# What a MarR family regulator asks of a minibinder, mutation by mutation

The target is a MarR family winged helix-turn-helix transcriptional regulator from Ornithinimicrobium; the sequence shown may be only one of its domains.

Target sequence: MDTAIADLDEAVVGFRAATQRPAYRQRLLKDIDFEGGIASLRLMRSVERESADGTGPSIRQVATDLGVEHSTASRSVDALVRADMLSRSRCSDDQRQTRLHLTERGRASLEATTARRQEVLASLVDDWDEADVHTLTRLLDRLRHGFDEEFGRR

Starting binder, a 90-residue minibinder: STAAEKVEDRLNFLELESQLNNGDLAEKYRALAEQARRLLEEYAGDEDALEALAEFIDEKADEIAENPDEFDIDDDLGREFIEFYRRRRR

Modelled complex:
């Protein structure tokens, strides 16, 4: 058990480091038509992920989801709105909070990067048994679920 | 000014990159942002220089993203920007 946990820890750390390698990042950014980088795309994906029933998230929800300072999220949102990747709306219900939405251009950019990530994943697991891919997916979901229960997503 | 806004937007993107990356890569984005902010202040009011600065930041950010080993946080980006700006004006 102790050796298995140490091996798991090393694998998680190593995989996270691999996603920062220049060749991978370059592949994801190819032909993206705006001034933001990978981080901006991650912010935009947070907006998509945190949306519910056509109601977009607040800047605070995005900052919490990304694990960044609220001021950094706020300034990045301003820049992305100026770049026509995000838009703001206000809910007139019981709050004056700004709600964030992807524009058509922002949505198209996310779709393109999603397709590129899936191409990379397909290449990486090309010689795997399909059952192993499914098992990896199931186990990663289980680990993520454990994180969500222990540390909360709410 | 519109040029100053373009530079500011890029600085904000670099800060986001710094907070979402780790270690050496995060330090490089932070270093670029710090030097570029000093250049924004130095060239305040010079719209043509600030347009060039936005382009310069884009090139350096691409360098960090694609070839980080070529980006040295100790390099004097002000001197590099002056050379970049001269080439652009020609």
């Amino acid at each position: 058990m102790d050796t298995a946990i140490a091996d798991l820890d090393e694998a998680v750390v190593g995989f996270r480091a691999a996603t920062q390698r220049p060749a991978y990042r370059q592949r994801l950014l190819k032909d993206i038509d705006f001034e933001g980088g990978i981080a901006s795309l991650r912010l935009m994906r947070s907006v998509e992920r945190e949306s519910a029933d056509g109601t977009g998230p607040s800047i605070r929800q995005v900052a919490t989801d990304l694990g960044v300072e609220h001021s950094t999220a706020s300034r990045s949102v301003d820049a992305l709105v100026r770049a026509d990747m995000l838009s703001r709306s206000r809910c007139s219900d019981d709050q004056r909070q700004t709600r964030l939405h992807l524009t058509e251009r922002g949505r198209a950019s996310l779709e393109a990067t999603t397709a590129r990530r899936q191409e990379v994943l397909a290449s990486l697991v090309d010689d795997w048994d399909e059952a192993d891919v499914h098992t990896l997916t199931r186990l990663l979901d289980r680990l993520r679920h454990g994180f969500d229960e222990e540390f909360g997503r709410r | 000014s519109t040029a100053a806004e373009k530079v500011e937007d890029r600085l904000n993107f670099l800060e986001l990159e710094s907070q979402l990356n780790n270690g050496d890569l995060a330090e490089k984005y932070r270093a670029l942002a710090e030097q570029a902010r000093r250049l924004l202040e130095e060239y305040a009011g010079d719209e043509d220089a600030l347009e060039a600065l936005a382009e310069f930041i884009d090139e350096k950010a691409d360098e960090i993203a694609e070839n980080p080993d070529e980006f040295d946080i100790d390099d004097d980006l002000g001197r590099e920007f002056i050379e970049f700006y001269r080439r652009r004006r020609r």

Every structure and every effect on binding described here is computed by a structural model, so read them as likely but untested.

## The loop after helix 1 and the edge of helix 3

The first mutant carries two mutations in the binder, Asn22 to Asp and Glu66 to Ser. Asn22 lies in the loop after helix 1 and makes only slight contact with the target's Arg16. Glu66, on helix 3, rests against the target's Gln26.

Together they are predicted to strengthen binding, and this mutant becomes the template. Asp22 now packs against Arg16 and forms a salt bridge with it, while Ser66 keeps the contact with Gln26. The new pairing of opposite charges is a plausible source of the gain, but the two mutations are not separated here, so Ser66 may contribute as well.

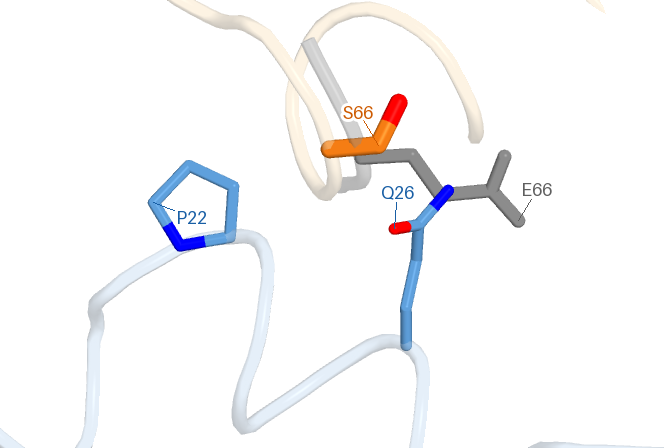
Close-up of Glu66 to Ser, with the old side chain in gray, the new one in orange and the target's Pro22 and Gln26 in blue. These views use one predicted model apiece and draw its polar contacts as dashes; a bond that most other predictions lack is treated as absent in the text.

Next comes Asn67 to Ser, in the loop that follows helix 3. In the template, Asn67 only grazes the target's Pro22.

Predicted binding is essentially unchanged, and the template stays. Ser67 has no steady contact with the target. Since Asn67 had so little contact to lose, a flat result is unsurprising.

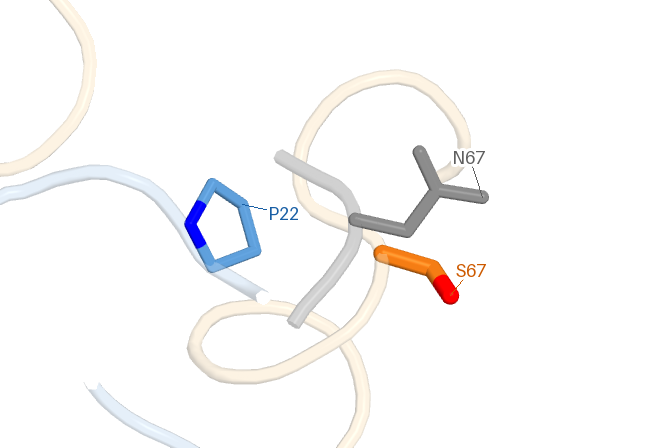
Close-up of Asn67 to Ser, with the target's Pro22.

## The first turns of helix 1

Glu5 to Gln is a mutation near the start of helix 1. Glu5 lies close to the target's Arg82 but has only marginal contact with it.

The modelled interface improves, and the Gln5 mutant becomes the new template. Gln5 packs against Arg82, even though the swap removes a negative charge beside a positive one. The likely benefit is this closer packing. It comes with a cost elsewhere, as the binder's Glu17 no longer forms its salt bridge with the target's Arg25.

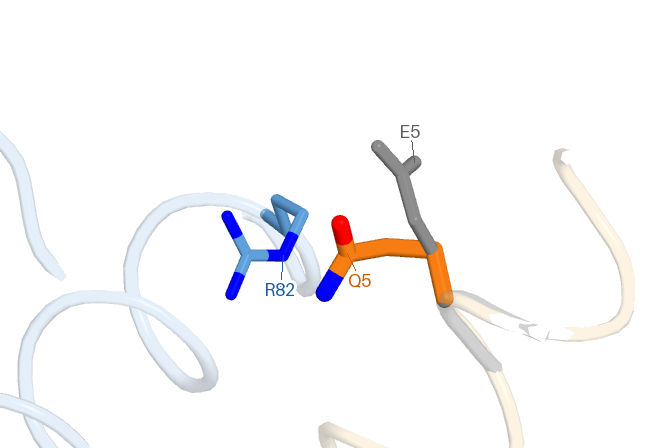
Close-up of Glu5 to Gln, with the target's Arg82.

The following mutant changes two neighbors on helix 1, Asn12 to Lys and Phe13 to Lys. Asn12 packs against the target's Arg75. Phe13 sits among the target's Glu35, Gly36, Ala79 and Leu80.

A large predicted loss follows, and the template is kept. The model no longer places either lysine against the target with any confidence, so there are no new contacts to interpret. Charge offers a likely reason: Lys12 would bring a positive charge toward Arg75, and Lys13 would replace a nonpolar ring beside Ala79 and Leu80. The two effects can't be told apart.

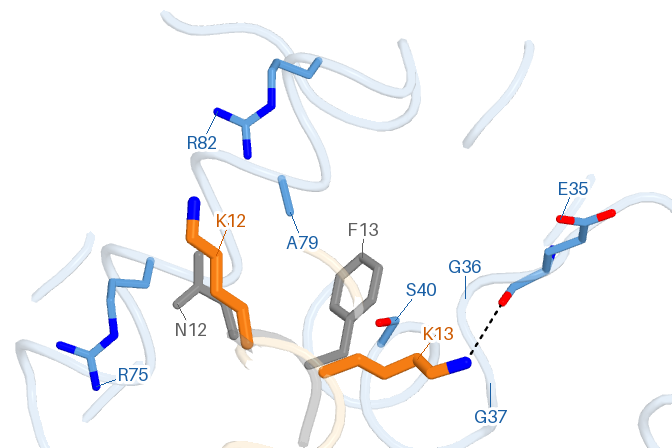
Close-up of Phe13 to Lys and Asn12 to Lys, with target residues including Glu35, Arg75 and Ala79.

Another double mutant combines Asp9 to Tyr on helix 1 with Tyr29 to Leu on helix 2. Asp9 packs against the target's Ala79 and Arg82 and forms a salt bridge with Arg82. Tyr29 makes a faint contact with the target's Arg25.

This pair is predicted to weaken binding, so the template does not change. Tyr9 still packs against Ala79 but has lost Arg82 altogether, and the binder's Gln5 lets go of Arg82 too. Leu29 has no steady contact. Losing the negative charge that paired with Arg82 is the likeliest cause, though Tyr29 to Leu may share the blame.

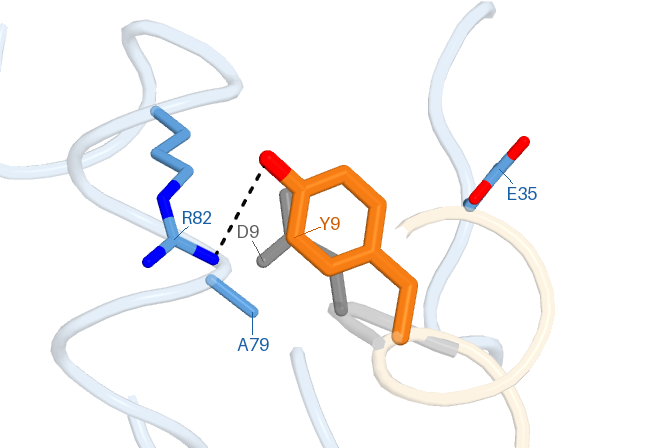
Close-up of Asp9 to Tyr, with the target's Glu35, Ala79 and Arg82.

Asn12 to His is tried by itself. Asn12, as before, packs against the target's Arg75.

The modelled interface neither improves nor deteriorates, and the template remains. His12 packs against Arg75 much as Asn12 did. One polar side chain seems able to stand in for another here.

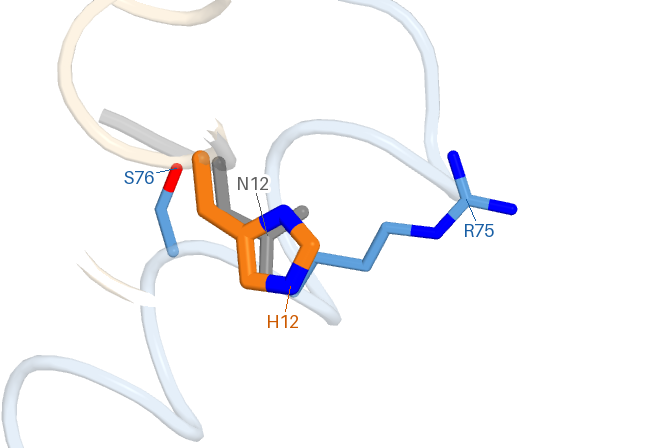
Close-up of Asn12 to His, with the target's Arg75 and Ser76.

## The second half of helix 1

Leu16 to Met is paired with Ser66 to Glu, which restores the starting residue at position 66. Leu16 packs against the target's Ala39, Leu43 and Thr72. Ser66 forms a hydrogen bond with the target's Gln26.

The modelled interface deteriorates sharply, and the template is retained. Yet Met16 touches the same three residues as Leu16, and Glu66 keeps its hydrogen bond to Gln26 and packs there too. Farther away, the binder's Asp9 loses its packing on Arg82, and Leu20 loses a backbone hydrogen bond to Arg42. These changes don't fully explain so large a drop, nor do they show which mutation is responsible.

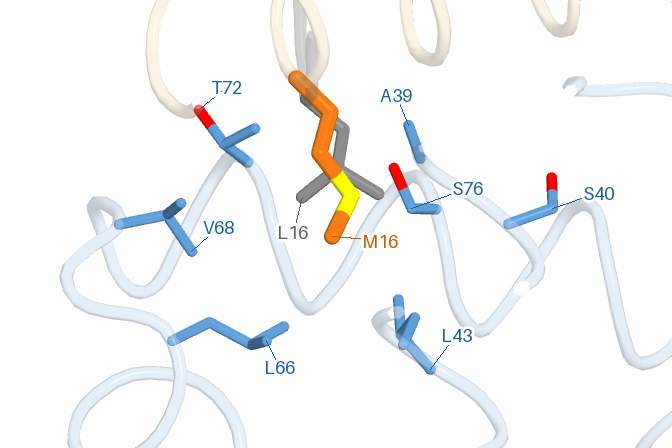
Close-up of Leu16 to Met, with target residues including Ala39, Leu43 and Thr72.

Two adjacent residues change in the next mutant, Gln19 to Glu and Leu20 to Arg. Gln19 packs against the target's Val68, Glu69 and Thr72, with hydrogen bonds to Glu69 and Thr72. Leu20 packs against Ala39, Arg42, Leu66 and Val68, and its backbone hydrogen-bonds to Arg42.

Binding is predicted to weaken greatly, leaving the template in place. Neither new residue is positioned reliably by the model. A likely reason is misplaced charge: Glu19 would face the target's Glu69, and Arg20 would bring a positive charge to a partly nonpolar site beside Arg42. Which of the two does more harm remains open.

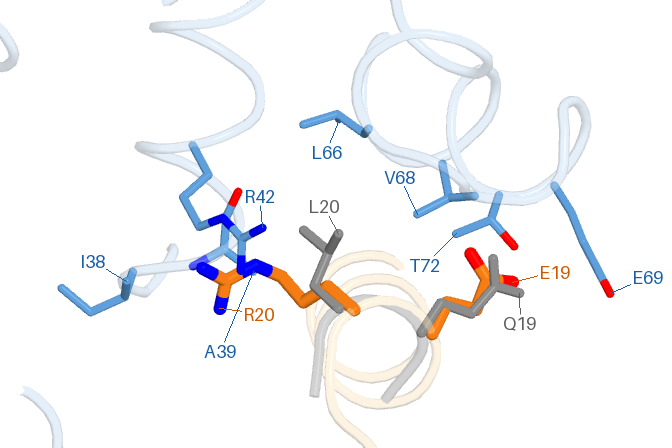
Close-up of Leu20 to Arg and Gln19 to Glu, laid onto the earlier design's pose, with target residues including Arg42, Val68 and Glu69.

Gln19 to Thr tests position 19 alone, where Gln19 has the packing and hydrogen bonds just described.

No real change in binding is predicted, and the template holds. Thr19 keeps only the packing on Val68. Meanwhile, the binder's Glu15 gains a salt bridge with the target's Arg75, and Glu17 packs against Gly37, while Leu16 loses its contact with Thr72. The gains nearby may offset what the shorter side chain gives up.

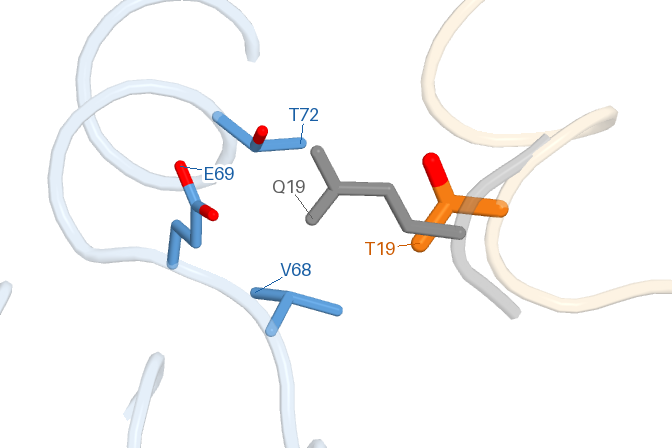
Close-up of Gln19 to Thr, with the target's Val68, Glu69 and Thr72.

## Helix 1 from Phe13 to Leu20

Phe13 to Tyr keeps the aromatic ring and adds a hydroxyl group. Phe13 packs against the target's Glu35, Gly36, Ala79 and Leu80.

The prediction is a tie, so the template stands. Tyr13 keeps all four contacts, adds packing on Phe34 and hydrogen-bonds to the backbone of Ala79. The binder's Glu17 also regains its salt bridge with Arg25. Keeping the ring probably preserves the interface, although the added contacts bring no predicted gain.

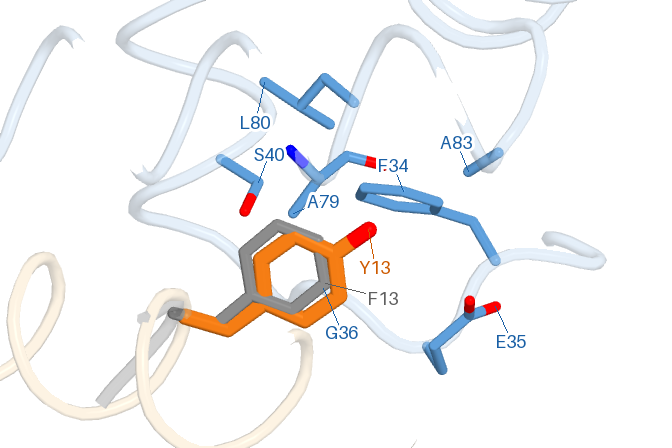
Close-up of Phe13 to Tyr, with target residues including Phe34, Glu35, Ala79 and Leu80.

Gln19 to Asn keeps the amide group on a shorter side chain. The starting contacts are again Val68, Glu69 and Thr72 on the target.

Predicted binding stays level, and the template is unchanged. Asn19 has only weak contact with Val68 and Thr72. Nearby, the binder's Glu15 gains a hydrogen bond to Thr72 and a salt bridge with Arg75, and Leu16 shifts its packing from Thr72 to Ser76. As with Thr19, neighboring contacts may make up for the loss.

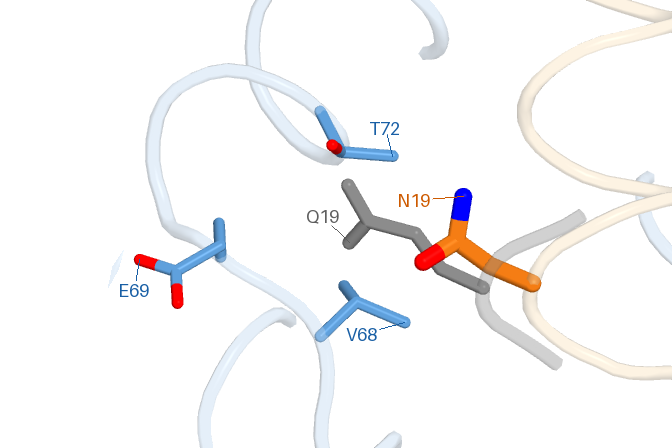
Close-up of Gln19 to Asn, with the target's Val68, Glu69 and Thr72.

Asn12 to His returns, now joined by Leu20 to Pro. Asn12 packs against the target's Arg75; Leu20 packs against Ala39, Arg42, Leu66 and Val68, with its backbone hydrogen-bonded to Arg42.

The result is a large predicted loss, and the template survives. His12 still packs against Arg75, but Pro20 has only loose contact with Arg42, Leu66 and Val68, and the backbone hydrogen bond is gone. Because His12 alone made no difference on this same template, Pro20 is the likely culprit, probably through the loss of leucine's nonpolar packing.

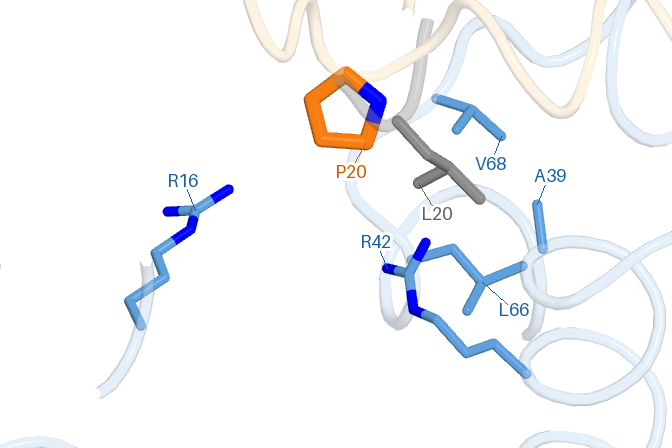
Close-up of Leu20 to Pro, with target residues including Ala39, Arg42, Leu66 and Val68.

The next mutant joins Leu16 to Met with Leu20 to Pro. Leu16 packs against the target's Ala39, Leu43 and Thr72, and Leu20 has the contacts listed above.

Again the modelled interface deteriorates badly, and the template carries on. Met16 keeps all three of its contacts and gains a backbone hydrogen bond to Arg42. Pro20 makes slight contact with Arg42, Leu66 and Gly67, and its own backbone bond to Arg42 is lost. The weakened packing at position 20 is a likely cause, but any part played by Met16 is unresolved.

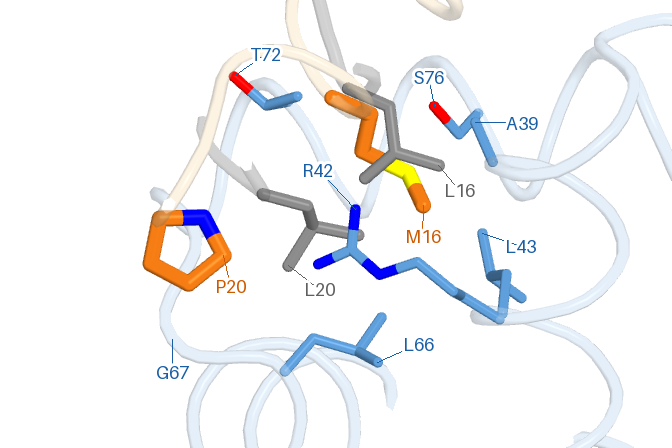
Close-up of Leu16 to Met and Leu20 to Pro, with target residues including Ala39, Arg42, Leu66 and Thr72.

Glu15 to Asp keeps the negative charge but shortens the side chain. Glu15 packs against the target's Thr72 and lies near Glu69, a residue of like charge.

The two designs come out about even, so the template is not replaced. Asp15 forms a salt bridge with Arg75 and gives up the packing on Thr72, while the binder's Asn12 gains a hydrogen bond to Arg75. The new charge pairing may simply balance the lost packing.

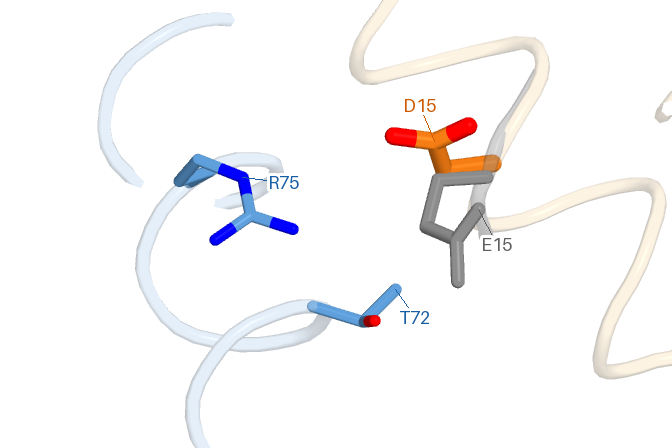
Close-up of Glu15 to Asp, with the target's Thr72 and Arg75.

## Position 12 and the helix 3 edge

Asn12 to Ala is combined with Ala33 to Leu on helix 2. Asn12 packs against the target's Arg75, whereas Ala33 has no steady contact with the target.

This mutant is predicted to strengthen binding, and it becomes the template. Ala12 still packs against Arg75, and its backbone hydrogen-bonds to Ser76. The binder's Glu15 gains a hydrogen bond to Thr72 and a salt bridge with Arg75, and Glu17 pairs with Arg25 again. These added polar contacts may account for the gain. Leu33 still has no target contact, so any help from it would be indirect, and the two mutations are not separated.

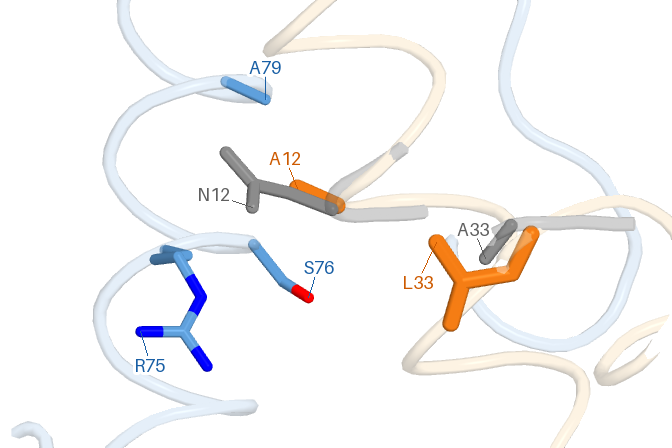
Close-up of Asn12 to Ala and Ala33 to Leu, with the target's Arg75, Ser76 and Ala79.

Ser66 to Ala revisits the edge of helix 3. Ser66 packs against the target's Gln26.

Predicted binding barely moves, and the template is kept. Ala66 has only light contact with Pro22 and Gln26. The serine hydroxyl appears to matter little at this spot.

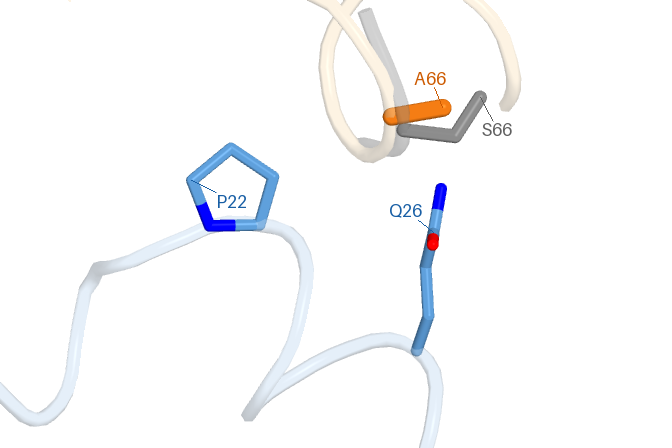
Close-up of Ser66 to Ala, with the target's Pro22 and Gln26.

The overall best is therefore the mutant with Ala12 and Leu33, which also carries Gln5, Asp22 and Ser66. Compared with the starting binder, it shows a large predicted gain in binding.

Final binder: STAAQKVEDRLAFLELESQLNDGDLAEKYRALLEQARRLLEEYAGDEDALEALAEFIDEKADEIASNPDEFDIDDDLGREFIEFYRRRRR

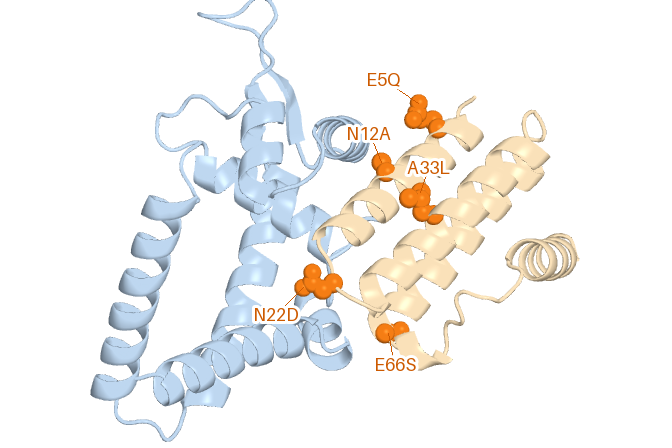
The whole final complex, with the target in pale blue, the binder in pale orange and the side chains that differ from the start as orange spheres.

## What this target wants from a binder

The predictions favor a binder that lays one helix along the target and gives it a nonpolar core. Position 13 wants an aromatic ring against Ala79 and Leu80, and Phe and Tyr serve equally well. Position 20 wants leucine among Ala39, Leu66 and Val68; the mutants with proline or arginine there all fare much worse. Leucine is also the safer choice at position 16, though methionine was only tried alongside other mutations.

Around that core, the target offers arginines. An acidic residue suits position 9, facing Arg82, and probably position 22, facing Arg16. Position 15 accepts either Glu or Asp near Arg75. At position 5, neutral glutamine is predicted to do better than glutamate, so more negative charge is not always better.

Some positions are forgiving. At 19, Gln, Thr and Asn are predicted to be equivalent. At 12, Asn and His are level, and Ala appears in a better design, with Leu33 sharing any credit. At 66, Ser and Ala perform alike.

What to avoid is positive charge on the face of helix 1 that meets Arg75 and Arg42, and proline at position 20. Glutamate at 19, near the target's Glu69, is also a doubtful choice, though it was only tested together with Arg20.